The surface of Prochlorococcus signal peptidase I covered by this nanobody is made of loops, strands and a short helical turn, with nonpolar and charged side chains close together. All structures and binding effects described here are computed, not measured.

Target sequence: MFKSFFDFILFFLGLRKTAIISGESMFPYLKEGDIVFFKKYKKNKSILKNRQIVIFNHPFKNKNLIKRINSVNQNNIEVIGDNIEFSEDSNKFGLINNEKIIGIVTSKLIIPKLKNFLIQKNRSTSLNPK

Starting nanobody: QVQLQESGGGLVQPGGSLRLSCAASGFTIGDRHMYWVRQAPEKGLEWVSTIMDGDGETYYKDSVKGRFTVSRDNAKNTLYLQMNSLKPEDAAQYYCATKQPRHGGELYRGQGTQVTVSS

Here is the predicted structure of the unmutated complex.
């Protein structure tokens, strides 16, 4: 509750971005159409931890993905989807170089009235192709 | 070394209740997302419920929401599924599960426990 409200305030201060979830790789935590708040990843300033959710460039395709960090190495991360069903994870495309990371998810939007406002602000990024 | 052992299945009448248990070893149950899945004869695995690592937020398949409750006891390293108001369509082999990233992120599960609902 408080994380989403706090992130909404930080969004107005320009310290958070939003993304609209597409696909099912993070089901049941994230569903199609959900909105997440994230902070931009800054090399050498952002700290990566296990179990954080990250948005990153697919290493081989021109698209962005959202996955959970399973392990953190010095210069790369291993990622995995929350959904029990098959998804494209590090087993399919290997470890993700930290330079591919776009952002670190901080909360999901839980206040439905704010959803339309955030969509209109046009700060969302398409995520998780099927 | 990771092991999951389900128990508590049985035969119940429609409307009855069962409590399934899943004893885990080789890892701390609160450190991973844990899943309940089920499989009816000649069907694939069906997701039933998830309890998240950390704070333990719970999620349910729509058809069981309000009837089933997932929980865990970290001191006993055990996952539970309380099943109330059971229906014939709930009859299945029930498994507790977790993902193993080192094995391609595939679902690791125990042997399962059978739930039968006679009408």

Numbering is sequential along each chain and follows no antibody scheme. Each design is compared with the parent sequence, the best one so far.

The first design is Thr50Ile/Lys99His. In the binder, Thr50 of CDR2 rests against target Pro28, while Lys99 of CDR3 lies on target Ile80 and hydrogen-bonds to the backbone of Gly81 and Asn83. If these mutations are introduced, binding is predicted to weaken greatly. No reliable complex emerges, and the pair is dropped. Histidine may be too short to reach those backbone groups, although Ile50 could also be responsible.

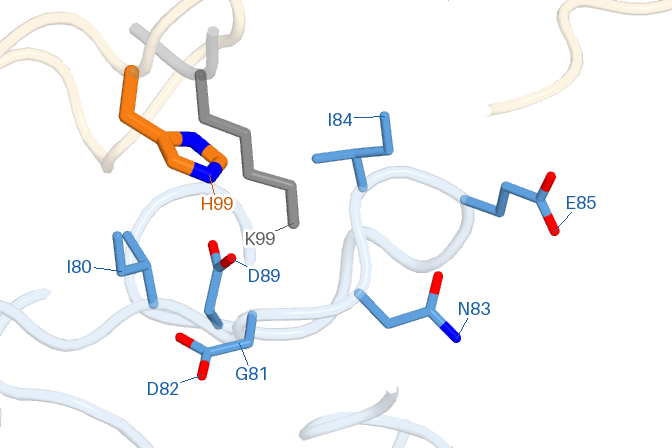
Lys99His beside target Ile80 through Glu85, with the old side chain gray, the new one orange and target residues blue. These views use one predicted model apiece and draw its polar contacts as dashes; the text counts only contacts that most of the models share.

Tyr59Trp/Gly104Met changes a CDR2 tyrosine that covers target Pro28 and Tyr29, and a CDR3 glycine that grazes target Asn91. The predicted binding verdict is strongly unfavorable. The binder cannot be placed with confidence, and the parent sequence stays. Both replacements add bulk, so either might crowd the interface.

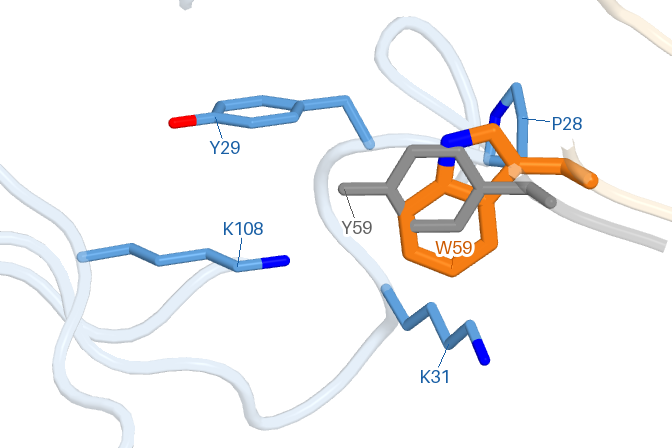
Tyr59Trp with target Pro28, Tyr29, Lys31 and Lys108.

Arg102Tyr replaces a CDR3 arginine that has no consistent partner on the target. This variant shows essentially no change in computed affinity and is not kept. Tyr102 meets target Ser71, and the backbone of binder Gly104 gains a hydrogen bond to target Glu78, but these contacts apparently add little.

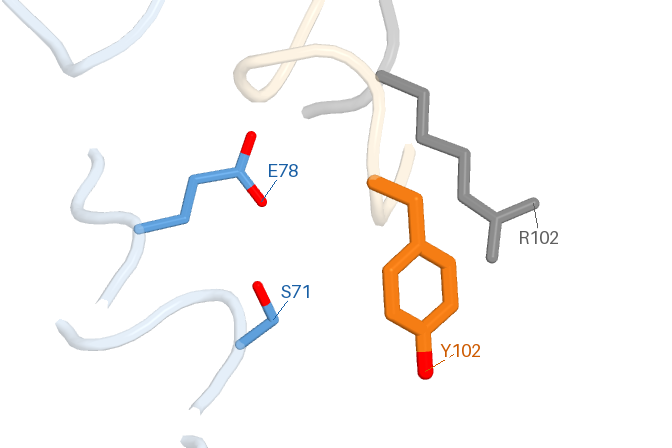
Arg102Tyr near target Ser71 and Glu78, with the old binder overlaid on the new pose.

Tyr35Val/Tyr59Leu exchanges two aromatic residues for aliphatic ones. Tyr35 of CDR1 hydrogen-bonds to the backbone of target Asp82 and touches Ile84, while Tyr59 covers target Pro28 and Tyr29. Under these mutations, predicted affinity falls sharply, and both are discarded. No dependable binding geometry is found. The smaller side chains probably cannot span the same distances, and neither has a hydroxyl group.

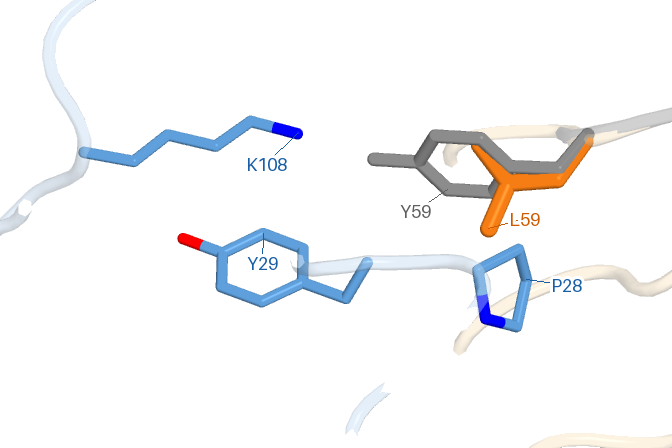
Tyr59Leu overlaid on the earlier pose, with target Pro28, Tyr29 and Lys108.

Tyr59Trp/Gly104Ala enlarges the ring over target Pro28 and Tyr29 and adds just a methyl group near target Asn91. According to the prediction, this variant binds far worse than the parent sequence, which is retained. Its placement is again uncertain. Trp59, shared with the Met104 design, is the natural suspect, but position 104 may simply tolerate no side chain.

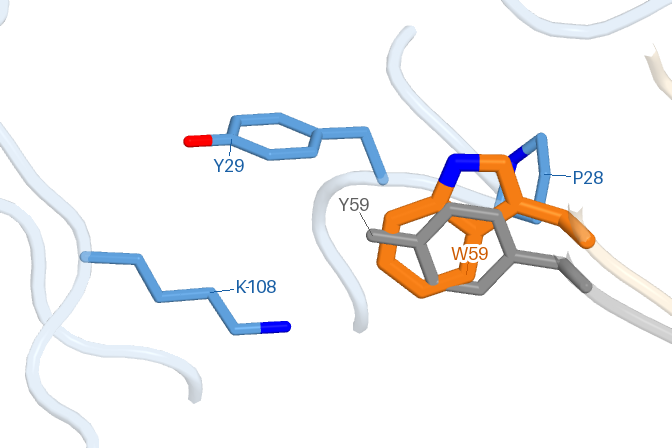
Tyr59Trp beside target Pro28, Tyr29 and Lys108.

Asp53Asn alters the CDR2 residue that forms a salt bridge with target Arg51. In the parent sequence, it seems highly unfavorable to predicted binding and is rejected. No convincing complex results. Asparagine keeps the shape of aspartate, so it likely gives up the charge attraction while offering nothing in exchange.

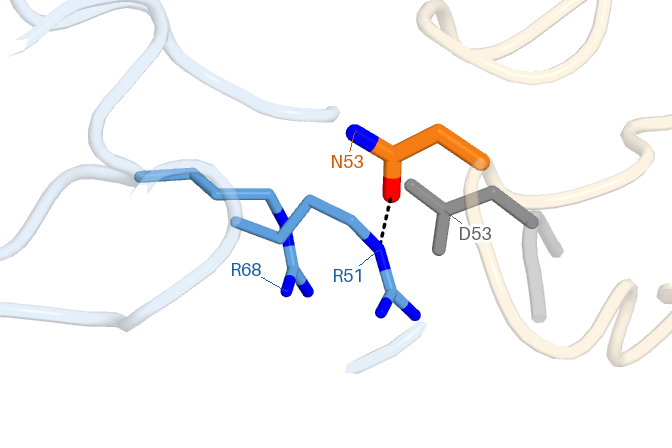
Asp53Asn with target Arg51 and Arg68.

Lys99Thr/Pro101Asn changes two CDR3 residues that lie on target Ile80, the lysine also bonding to the target backbone. If the pair is introduced, binding is expected to weaken severely, so it is not adopted. The binder has no well-defined position. Short polar side chains may cover Ile80 poorly, and threonine lacks the reach of lysine.

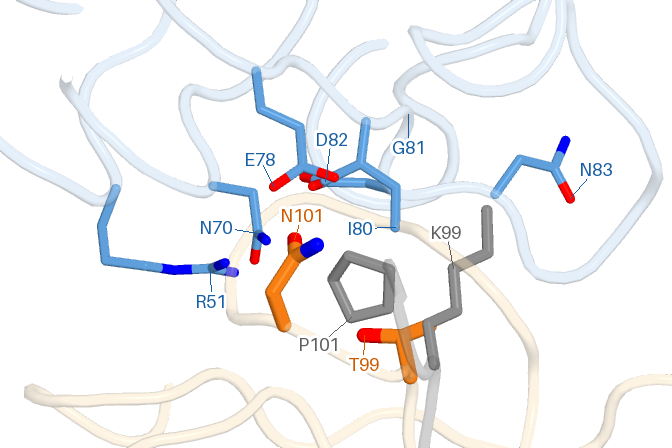
Lys99Thr/Pro101Asn overlaid on the earlier pose, near target Glu78 and Ile80 through Asn83.

Asp53Pro/Pro101Leu replaces the binder's salt-bridge partner for target Arg51 and its proline on target Ile80. The predicted verdict is strongly favorable, and this becomes the parent sequence. Pro53 rests against Arg51, and Leu101 spreads across target Glu78, Ile80, Ser90 and Asn91. The binder shifts, so that its Tyr35, Met52 and Lys99 gain packing against target Asn83, Asp82 and Phe86, respectively, while His33 leaves target Arg68 and Trp47 leaves target Ile84. Leucine plausibly fills more space while proline stiffens CDR2, though this design cannot separate their effects.

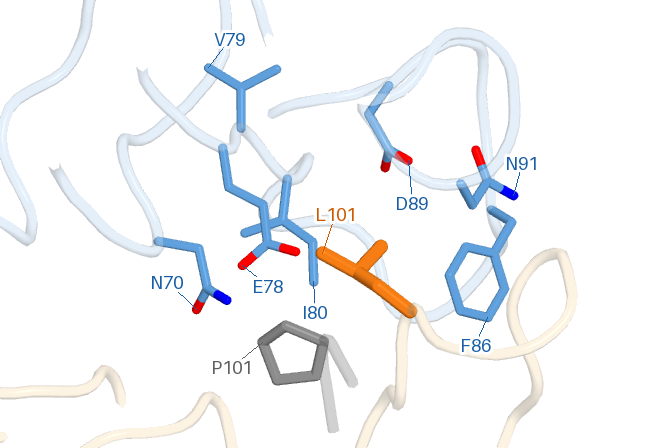
Pro101Leu among target Asn70, Glu78, Ile80, Phe86 and Asn91.

Arg102Tyr is now made in the new parent sequence, where the arginine still lacks a steady partner. The result is a large loss in computed affinity, and arginine stays. Tyr102 only brushes target Glu78, and binder Lys99 loses contact with target Phe86. These small changes do not readily explain so large a loss.

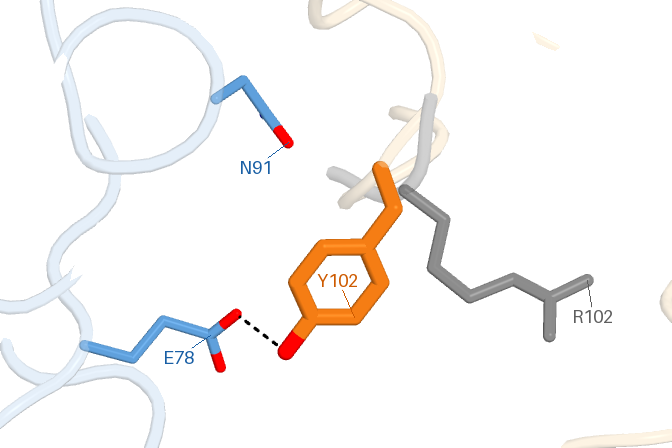
Arg102Tyr with target Glu78 and Asn91.

Gly105Asp/Glu106Lys alters two CDR3 residues that skim target Phe86, with Gly105 also near target Asn91. Under these mutations, predicted affinity goes up, and both are carried forward. Asp105 lies against Phe86, hydrogen-bonds to Asn91 and forms a salt bridge with target Lys92, whereas Lys106 remains peripheral. Binder Arg102 now pairs with target Glu78, Leu101 reaches target Asn70, and Thr50 settles on target Pro28. The contacts point to Asp105 as the likelier contributor, without proving it.

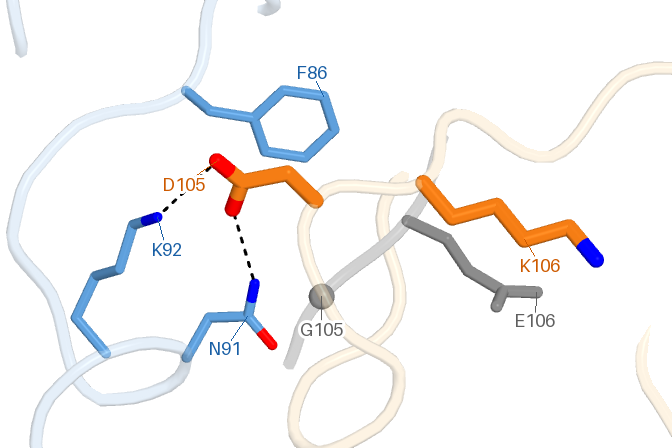
Gly105Asp/Glu106Lys beside target Phe86, Asn91 and Lys92.

Pro53Asp puts the original aspartate in place of a proline that now only lightly touches target Arg51. According to the prediction, the variant binds far worse than the parent sequence, so proline remains. The salt bridge returns, as does the bond from binder His33 to target Arg68. However, Met52 loses its packing against target Pro28 and Asp82, and Tyr35 its packing against target Asn83. Proline apparently supports a fit worth more than the salt bridge, a compensation that asparagine presumably could not provide.

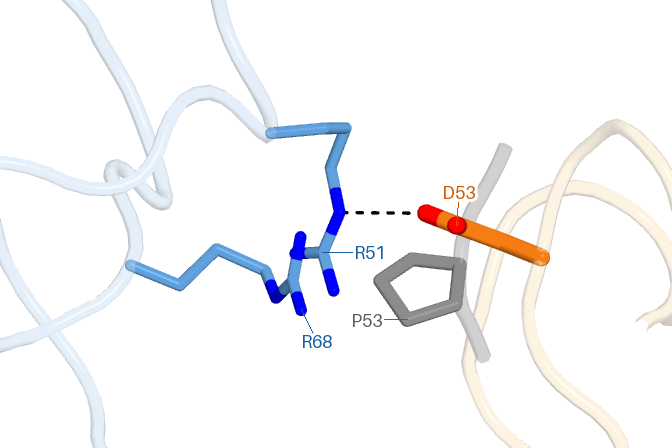
Pro53Asp with target Arg51 and Arg68.

Pro53Glu/Asp105Leu changes the proline near target Arg51 and the aspartate that engages target Phe86, Asn91 and Lys92. The combination seems unfavorable to modelled binding and is set aside. Glu53 forms a salt bridge with Arg51, but the same Met52 and Tyr35 packing disappears. Leu105 touches target Ile80, Phe86 and Asn91 without the polar bonds of aspartate. Either loss could account for the decline.

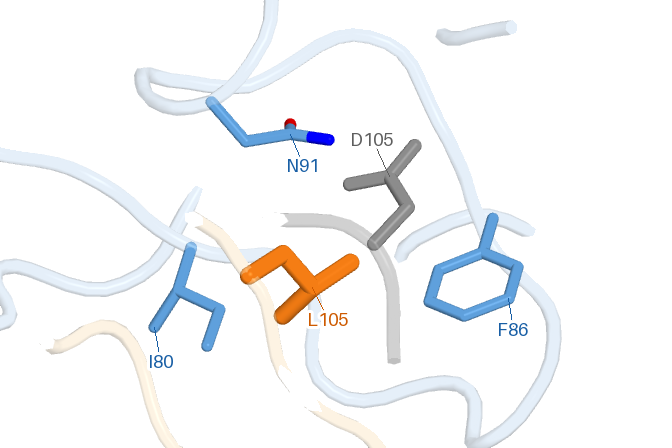
Asp105Leu near target Ile80, Phe86 and Asn91, with the old binder overlaid on the new pose.

Pro53Tyr/Lys106Gly replaces residues in glancing contact with target Arg51 and Phe86, respectively. If it is introduced, binding is predicted to weaken, and the parent sequence stands. Tyr53 leans on Arg51, Gly106 grazes target Asn91, and binder Asp31 and His33 gain hydrogen bonds to target Arg51 and Arg68. Yet Met52 and Tyr35 again lose packing, which fits a shaping role for proline, although glycine may also loosen CDR3.

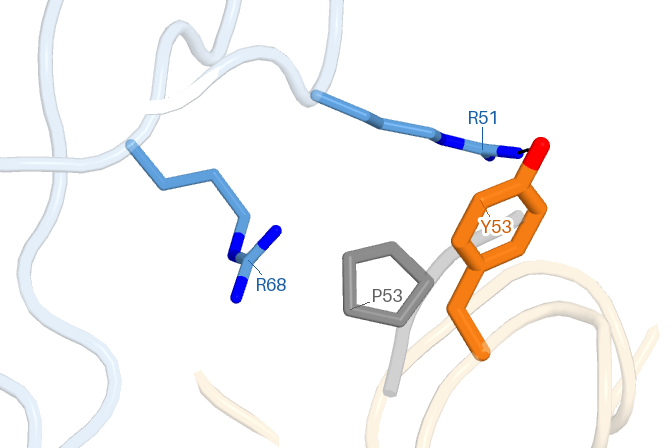
Pro53Tyr beside target Arg51 and Arg68.

Thr50Ala/Lys99Phe changes the threonine on target Pro28 and the lysine that now runs along target Ile80, Ile84 and Phe86 to bond with the backbone of Gly81 and Asn83. The computed verdict is strongly unfavorable, and neither mutation is kept. No trustworthy arrangement is found. Phenylalanine cannot donate those hydrogen bonds, a plausible cause, although Lys99 has only been replaced alongside another residue.

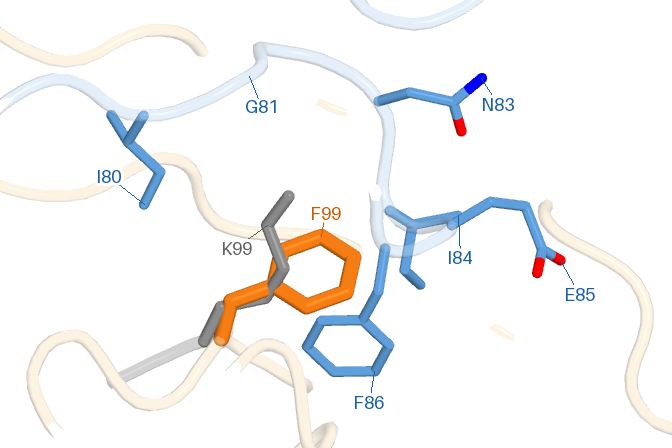
Lys99Phe overlaid on the earlier pose, with target Ile80, Gly81 and Asn83 through Phe86.

His33Ile replaces a CDR1 histidine that both touches and hydrogen-bonds to target Asp82. The variant shows a large loss in predicted affinity and is discarded. Ile33 still touches Asp82 but cannot bond to it. Binder Trp47 regains target Ile84, while Met52 and Tyr35 lose packing. The acidic residue probably needs a polar partner, which may also help seat the neighboring side chains.

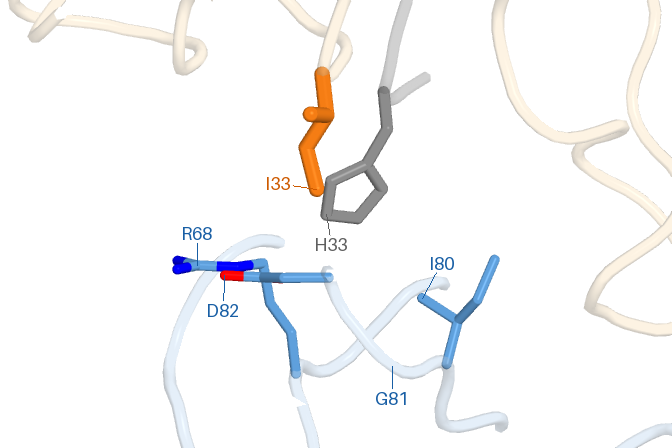
His33Ile with target Arg68, Ile80, Gly81 and Asp82.

Asp105Val puts a nonpolar side chain where aspartate contacts target Phe86, Asn91 and Lys92. Under this mutation, modelled affinity drops steeply, so aspartate is retained. Val105 keeps only the Phe86 contact, and binder Arg102 loses both its salt bridge to target Glu78 and its backbone hydrogen bond to Asn91. As with leucine, packing appears unable to replace polar bonds that organize this part of CDR3.

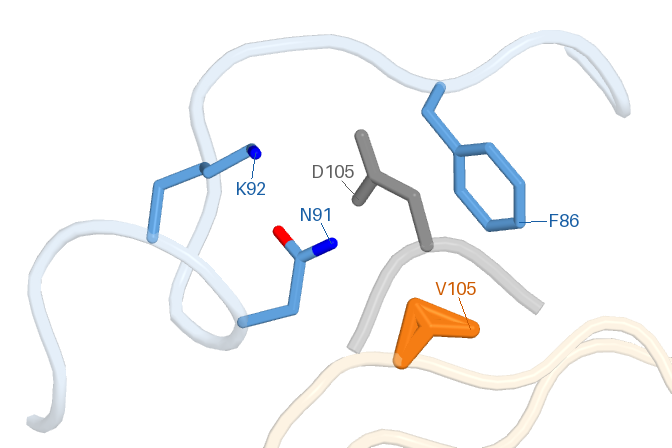
Asp105Val beside target Phe86, Asn91 and Lys92.

Arg102Tyr is made in a parent sequence whose arginine pairs with target Glu78 and bonds through its backbone to target Asn91. According to the prediction, this variant binds better, and it is adopted. Tyr102 preserves the backbone bond, hydrogen-bonds to Glu78, and lies against Glu78 and target Ser90. Only Gly105Asp/Glu106Lys distinguishes this background from the one where tyrosine fared badly, so that pair probably positions the loop to let the ring settle.

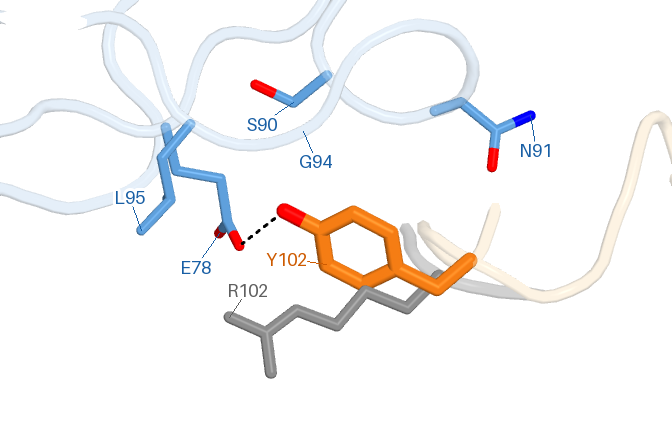
Arg102Tyr among target Glu78, Ser90, Asn91, Gly94 and Leu95.

The best design overall is Asp53Pro/Pro101Leu/Arg102Tyr/Gly105Asp/Glu106Lys. It has a confidently modelled interface and is predicted to bind far better than the starting nanobody.

Final sequence: QVQLQESGGGLVQPGGSLRLSCAASGFTIGDRHMYWVRQAPEKGLEWVSTIMPGDGETYYKDSVKGRFTVSRDNAKNTLYLQMNSLKPEDAAQYYCATKQLYHGDKLYRGQGTQVTVSS

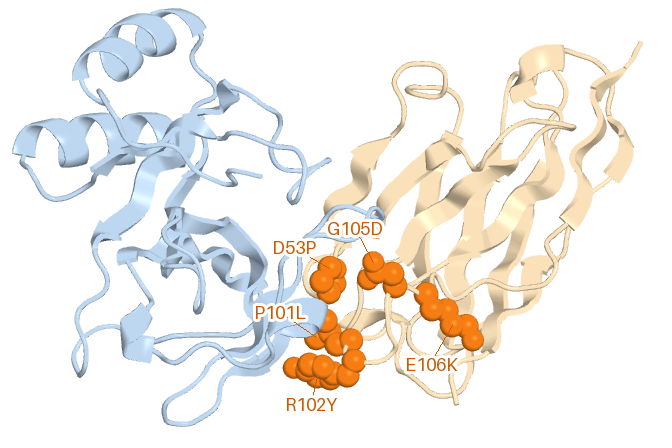
The whole final complex, with the target pale blue, the binder pale orange and side chains that differ from the start as orange spheres.

The predictions favor a binder that meets the target's Gly81 to Asn83 loop with hydrogen bonds, supplied by His33, Tyr35 and the long side chain of Lys99. Beside these, binder Trp47, Thr50, Met52 and Tyr59 cover the nonpolar patch around target Pro28. Of all these positions, only His33 is tested alone. At position 53, rigid proline is preferred to an acidic partner for target Arg51, at least with Leu101 present.

In CDR3, the favored arrangement is leucine at 101 over target Ile80, aspartate at 105 facing target Asn91 and Lys92, and tyrosine at 102 against target Glu78 and Ser90, the last only once Asp105 and Lys106 are in place. The predictions argue against aliphatic residues at 33 and 105 and, less directly, against replacing Lys99, resizing Tyr35 or Tyr59, or adding a side chain at Gly104.